Interviewer: The target is 2-amino-4-hydroxy-6-hydroxymethyldihydropteridine pyrophosphokinase from Nitrospinaceae, with this sequence: MPETIFIGLGSNLKQPAHNLYTAFVALSKIEGMYSPLLSPLYKTSPFGVQDQPDFINAIAQFQTTLEPRTVLNALLDIEIKMGRVRKEKWGPRLIDLDLLFFGDQTIDEDGLKVPHPGIAERDFVLIPMMDIAPDWIHPTYAKSISELVTQLDGTSTINRIESDR

The starting binder is a nanobody, numbered sequentially rather than by an antibody scheme: QVQLQESGGGSVQPGGSLTLSCAASGYNYNIHYQGWFRQAPGKENEGVAAIDENGRAITYADSVKGRFTISRDNAKDTVYLRMNSLKPEDTAIYYCASIERLPGSGGYEIYWGQGTQVTVSS

Backbone model:
Amino acid sequence: MPETIFIGLGSNLKQPAHNLYTAFVALSKIEGMYSPLLSPLYKTSPFGVQDQPDFINAIAQFQTTLEPRTVLNALLDIEIKMGRVRKEKWGPRLIDLDLLFFGDQTIDEDGLKVPHPGIAERDFVLIPMMDIAPDWIHPTYAKSISELVTQLDGTSTINRIESDR
Amino acid sequence: QVQLQESGGGSVQPGGSLTLSCAASGYNYNIHYQGWFRQAPGKENEGVAAIDENGRAITYADSVKGRFTISRDNAKDTVYLRMNSLKPEDTAIYYCASIERLPGSGGYEIYWGQGTQVTVSS
């Protein structure tokens, strides 16, 4: 049976929204990844530091027949293929891809943690997930995304990027 | 529902040119992103070129920079890929993809065309 998974996408370099869309399309072409769905895009400010570029964040949902490590490696491969600002010095990536949930599994292995740590405190994960999966249960806390959102402290700013209609 | 129709594929000799088209049709839709992808036999899928809704954010794969040009005509709901100086390595099935917001959905979905064959051989 395919597993429902969620992947976090983030970028604050060059054309961030374009980077997120490019990564989402690349994810959808991975053999074993099905039923792609992307949340609306959100702009977030880094924690009161106003002279850094805002991040653009979104959440992608898939059905997958792949194993968790295989998915993680595919995310890393896409990050590498999309490139970095400067290769010689491990410069910042154009796209950050994080495996957030993998079905109801709890995994803590070398380099692979699912659910991704800190989800319950991250508005840039929880708010976009409200758009596509508000009833999804965090397996560690046994709480829905909507319940976790009510527990956010509200100290950061996050704004939905409106799409034209 | 959005439907994508690729056209313009075919066979050419090395150094030749082709222009691919990706026409979008269906009910009113709001396409935010379109791209071209290709798959050669025995190789992984490769992103070729991408363009945003405004035609201002454009990316190309390193292997095609300077030879391929992506553009869009919003009046015709069509994205073009002009391919010049074609090489045997460009032989592949070329697919168009688009990202569109679904009304009543909390998110965006991807639509794919069926693909069009490009063959470059002497």

All structures and outcomes here are computed, not measured.

Which way does affinity move with N30K+G107R+Y108N+I110P in the binder?

Designer: Sharply downward, in the prediction, with no reliable placement on the target. Binder Y108 lies against target L38, S39 and P40 and shares a backbone hydrogen bond with L38, while binder I110 covers target F24, V25 and P36. Losing the ring and constraining the CDR3 loop with proline may disrupt both, but no single substitution can be blamed.

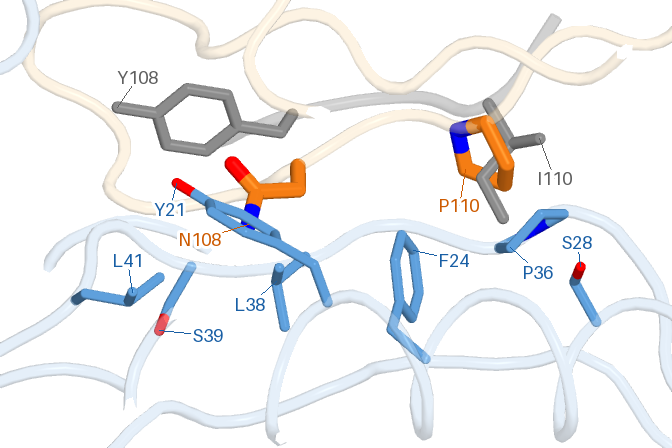
Y108N and I110P on the earlier pose, with old side chains gray, new ones orange, and target residues including F24, P36 and L38 blue. Each close-up shows one of several predicted models, with close polar atoms joined by dashes; the discussion ignores those that don't recur across predictions.

Interviewer: Does Y33H+G107L leave binding unchanged?

Designer: No, predicted binding goes up, making this the running best. Binder H33 gives up target V25 but keeps H18, Y21 and the hydrogen bond to T22. Where glycine only grazes the surface, binder L107 rests against target L37, D131 and I132. Filling that partly hydrophobic patch is a plausible benefit, though the two substitutions aren't separated.

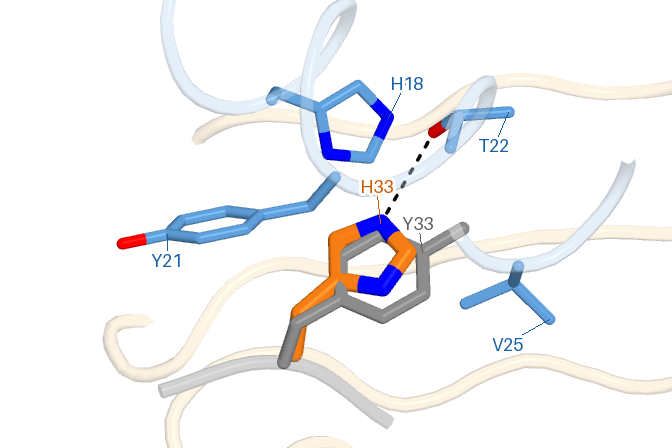
Y33H beside target H18, Y21, T22 and V25.

Interviewer: Evaluate the effect of adding Y108D+E109D.

Designer: Predicted affinity falls steeply, and the binding position becomes uncertain. Binder Y108 contacts target Y21, L38 and S39, and binder E109 leans on target L37. Short, charged aspartates are probably poor covers for this largely nonpolar surface.

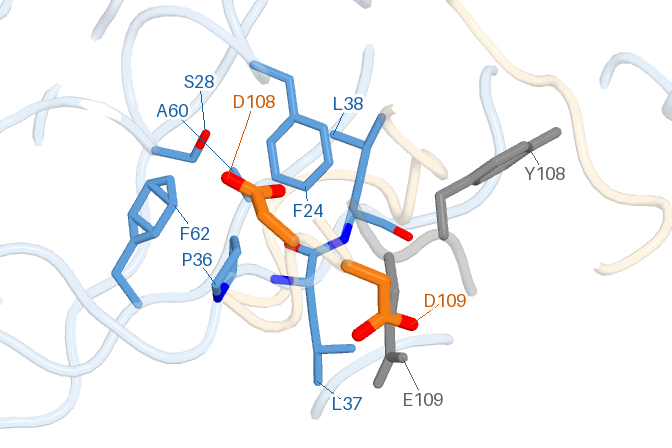
Y108D and E109D on the earlier pose, near target F24, L37 and L38.

Interviewer: Should E53D+R101K+G106A+Y108K go into affinity maturation?

Designer: No, it seems to undermine modelled binding badly, leaving no trustworthy complex. The substitutions at binder 53 and 101 preserve the like charges near target D164 and R160, respectively. Trading the ring at binder 108 for a flexible cation is the most drastic change, so it is my suspect.

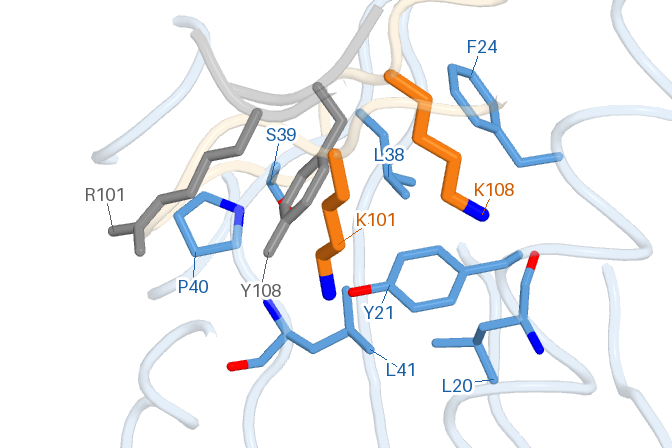
Y108K and R101K on the earlier pose, with target Y21, L38 and P40.

Interviewer: True or false: L107E makes the nanobody a weaker binder.

Designer: True, it is predicted to be much weaker, with no dependable docking. This substitution comes alone, so binder position 107 matters. Glutamate would put a negative charge beside target D131 and the hydrophobic L37 and I132, probably replacing leucine's packing with repulsion.

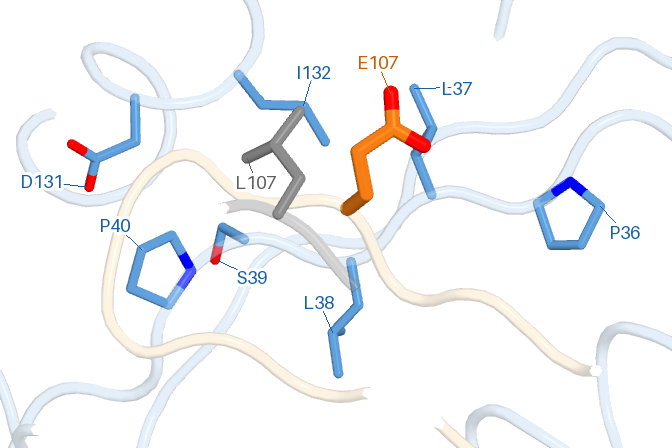
L107E on the earlier pose, near target L37, D131 and I132.

Interviewer: Could I99F+I110R weaken the interaction?

Designer: Yes, it is expected to weaken it greatly, and no convincing arrangement emerges. Both binder isoleucines sit on F24 and V25 of a target helix. Phenylalanine may crowd that patch, and arginine would bring charge onto it; either could be responsible.

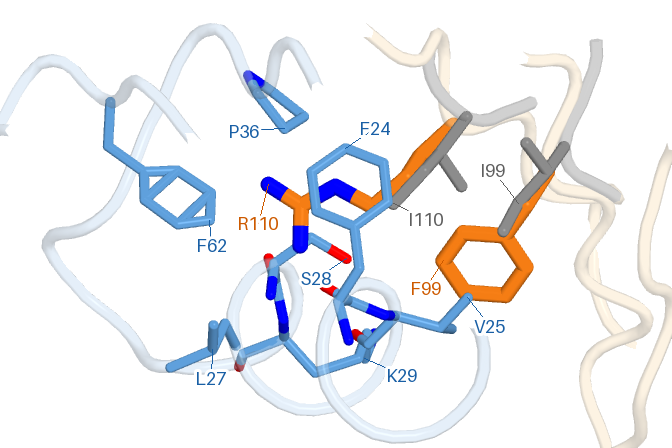
I110R and I99F on the earlier pose, near target F24, V25 and P36.

Interviewer: In which direction does H33A+A57V+Y108T+I110V move affinity?

Designer: Far downward, as computed, with the placement unresolved. Three substitutions shrink side chains that touch the target: binder H33 at target H18, Y21 and T22, binder Y108 at target L38, and binder I110 at target F24. The combined loss of packing may be too much.

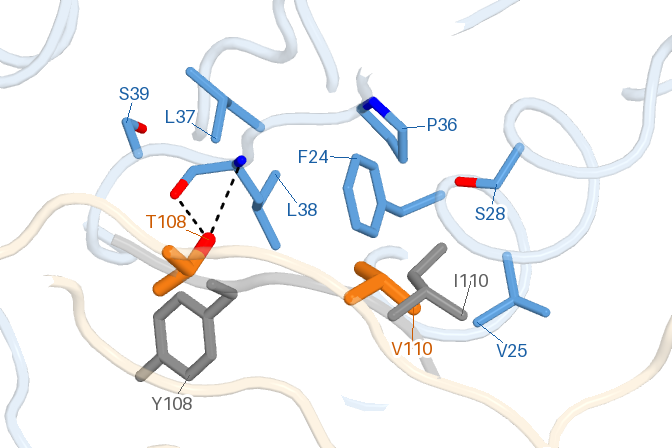
Y108T and I110V with target F24, V25, P36 and L38.

Interviewer: Does binding stay the same with T59V?

Designer: No, predicted binding goes down. Binder T59 hydrogen-bonds to target H18, whereas valine, similar in shape but lacking the hydroxyl, only rests against it. That suggests the polar bond is useful, although binder F37 also loses target K29 and binder Y108 loses target Y21.

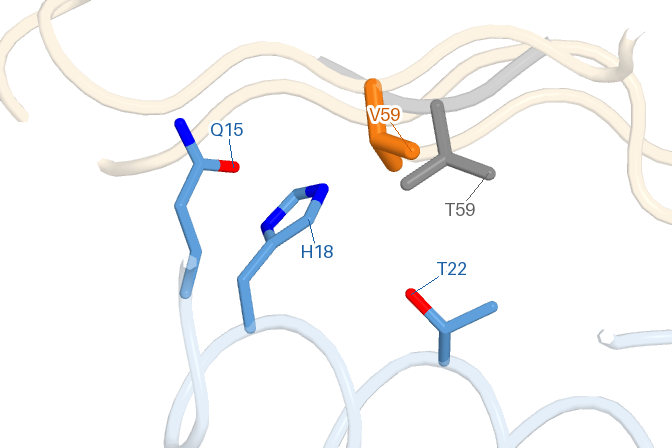
T59V beside target Q15, H18 and T22.

Interviewer: How do you assess Y108D alone?

Designer: Computed affinity decreases greatly, and the nanobody has no settled position. So this substitution does harm even without E109D. The backbone hydrogen bond to target L38 needs no particular side chain in principle, but the ring's packing against target Y21 and L38 may hold it in place. Burying a carboxylate there would also be costly.

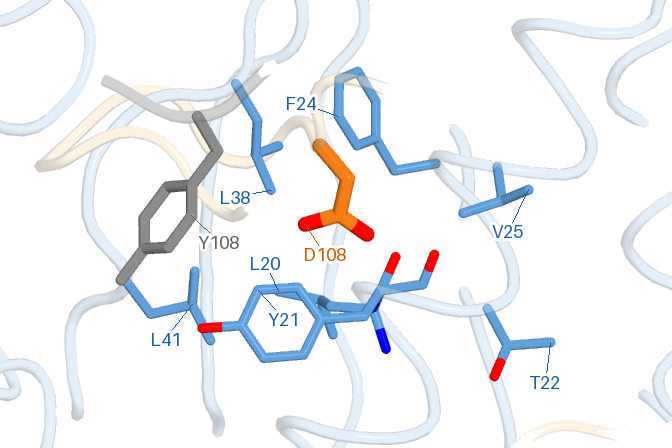
Y108D on the earlier pose, near target Y21, L38 and L41.

Interviewer: Does E109L+I110V belong in a maturation round?

Designer: No, predicted binding suffers heavily, with no credible complex. Binder E109 touches target L37, and binder I110 touches target F24, V25 and P36. Both replacements are hydrophobic, and valine is just one carbon smaller than isoleucine, so the contacts don't explain so large a loss.

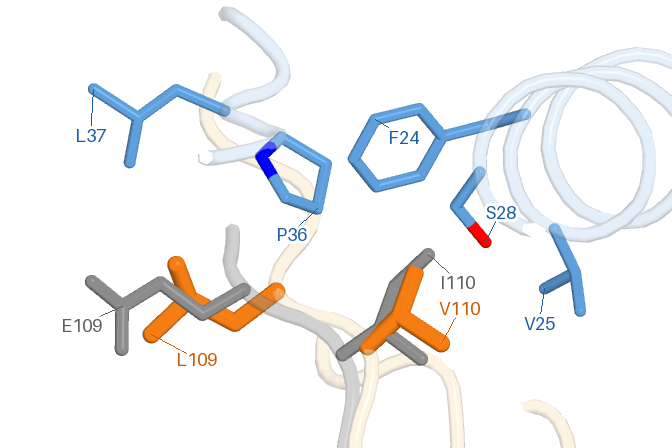
I110V and E109L on the earlier pose, near target F24, P36 and L37.

Interviewer: True or false: I58D+Y108F weakens binding.

Designer: True, in the prediction, though the complex holds together. Binder D58 gains a hydrogen bond to target Q15. Binder F108 keeps the backbone bond to target L38 and the packing on L38 and S39, but loses Y21. Contacts with target T22 and A26 also disappear. A ring seems to preserve the arrangement, but either substitution could cause the decline.

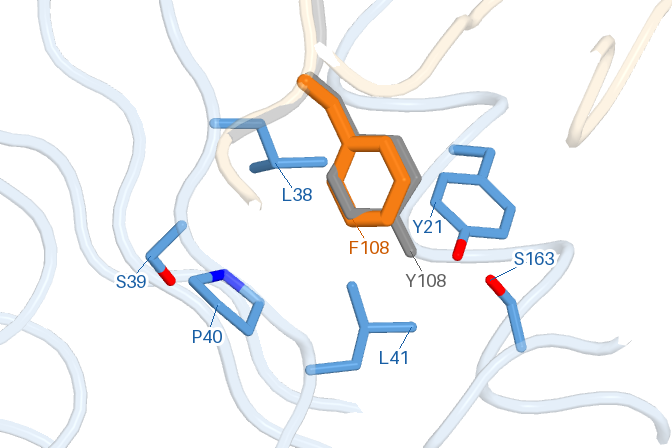
Y108F beside target Y21, L38 and S39.

Interviewer: Might Y108R+E109V weaken the interaction?

Designer: Yes, the modelled interaction is far weaker, and its geometry is unreliable. These binder positions lie along target L37, L38 and S39. Arginine is large, but probably cannot reproduce tyrosine's compact aromatic fit. The valine's share is unknown.

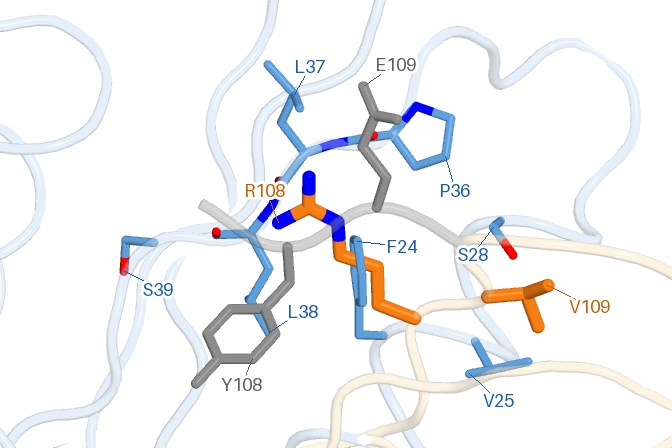
Y108R and E109V on the earlier pose, near target L37, L38 and S39.

Interviewer: Where does affinity go with I51L+D52L+Y108L+I110Q?

Designer: It is predicted to drop a long way, without a clear binding mode. Binder I51 and D52 only brush target H18. I would look first to the missing ring beside target L38 and the polar glutamine facing target F24 and V25, though neither is isolated.

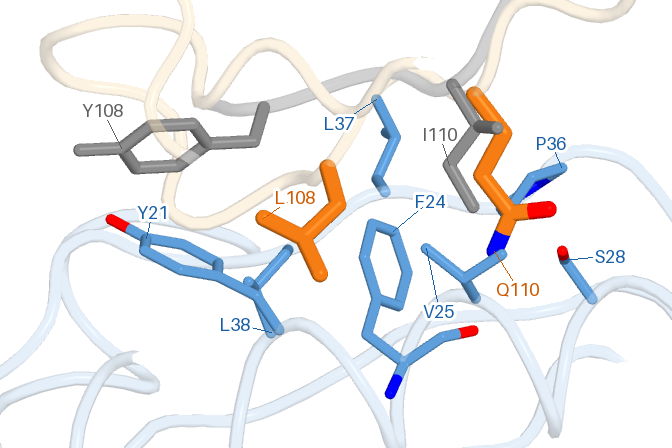
Y108L and I110Q on the earlier pose, near target Y21, F24 and L38.

Interviewer: Does H32V leave binding unchanged?

Designer: No, computed binding goes up, and this becomes the running best. Binder H32 hardly reaches target S163 and D164, whereas valine settles against target Y21, a plausible hydrophobic gain. Binder D52 also gains a hydrogen bond to target H18, while binder H33 loses its bond to target T22.

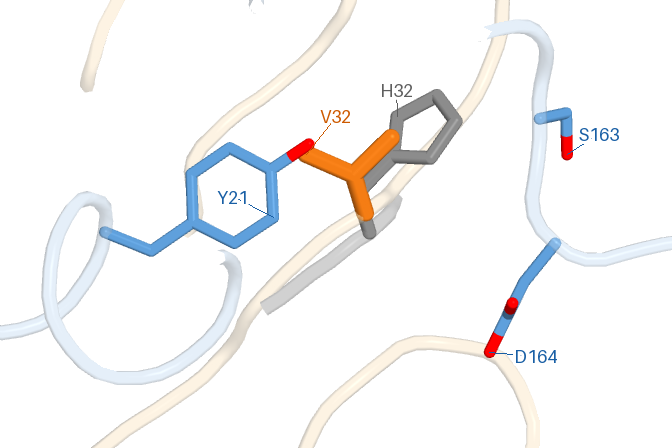
H32V with target Y21, S163 and D164.

Interviewer: Evaluate Y29P+A57I+L107R+Y108H on that background.

Designer: Predicted affinity increases, so all four join the running best. Binder H108 keeps the backbone bond to target L38, adds hydrogen bonds to target Y21 and the S39 backbone, and reaches L41. Binder R107 still lies against target L37 and I132 and now bonds to the D131 backbone. Both seem to combine packing with polar bonding, though the credit can't be divided.

Binder I57 touches target Q15 and H18 as alanine does, and binder P29 only skims target R165. The backbones of binder G104 and S105 gain bonds to target R160, while binder D52 lets go of target H18.

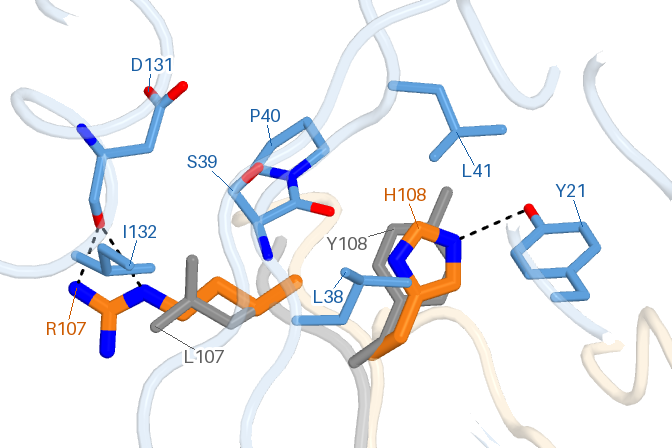
Y108H and L107R with target Y21, L38, S39, D131 and I132.

Interviewer: Should I51L+I57V+R107Y+I110F be taken forward?

Designer: No, it is predicted to undermine binding severely, leaving the placement in doubt. Tyrosine may not replace binder R107's bond to the target D131 backbone, and phenylalanine may be too bulky where binder I110 meets target F24, V25, S28 and P36.

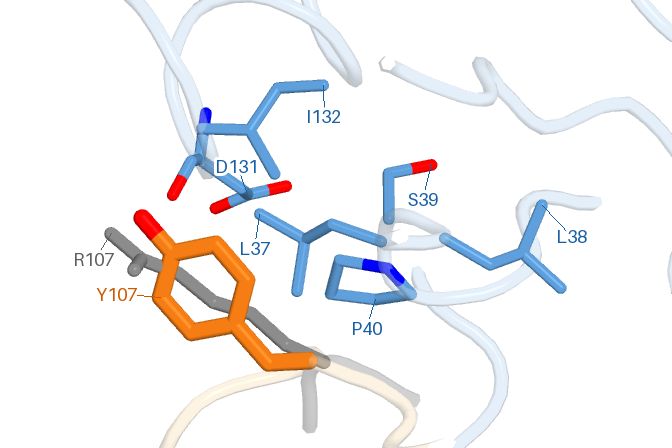
R107Y on the earlier pose, near target L37, D131 and I132.

Interviewer: True or false: I99L+I110L gives a weaker binder.

Designer: True, it is modelled as weaker, though still docked. Binder L99 keeps target Y21 and F24 but loses V25. Binder L110 keeps target F24 and V25 but loses S28 and P36. Since leucine and isoleucine are isomers, the position of the branch appears to matter.

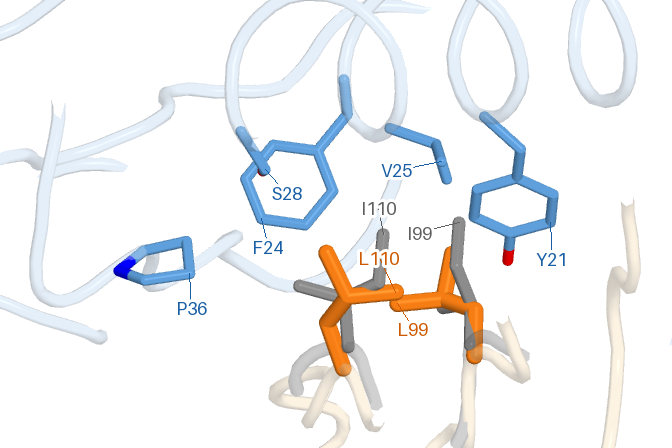
I110L and I99L with target Y21, F24, V25, S28 and P36.

Interviewer: Which design is best overall?

Designer: The one carrying Y29P+H32V+Y33H+A57I+G107R+Y108H, predicted to bind far better than the start: QVQLQESGGGSVQPGGSLTLSCAASGYNPNIVHQGWFRQAPGKENEGVAAIDENGRIITYADSVKGRFTISRDNAKDTVYLRMNSLKPEDTAIYYCASIERLPGSGRHEIYWGQGTQVTVSS

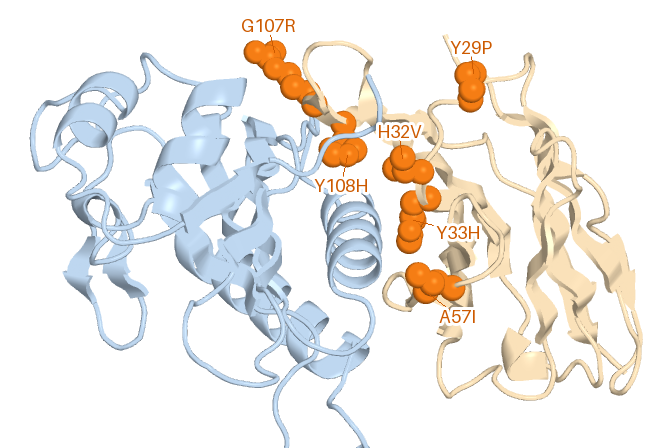
The whole final complex, with the target pale blue, the binder pale orange, and side chains that differ from the start as orange spheres.

Interviewer: What does this target want from a binder?

Designer: The predictions favor close hydrophobic cover of target Y21, F24 and V25, with valine at binder 32 and isoleucines at 99 and 110. At binder 108 they favor a ring and a backbone bond to target L38, with histidine adding polar bonds in the best design. Binder 107 suits leucine or arginine, which reach target L37 and I132, and binder 59 suits threonine, which bonds to target H18.

They disfavor acidic side chains at binder 107 or 108, and losing the hydroxyl at 59. Every variant that replaces binder I110 also fares worse, though always alongside other substitutions, so the cautious choice is to keep it.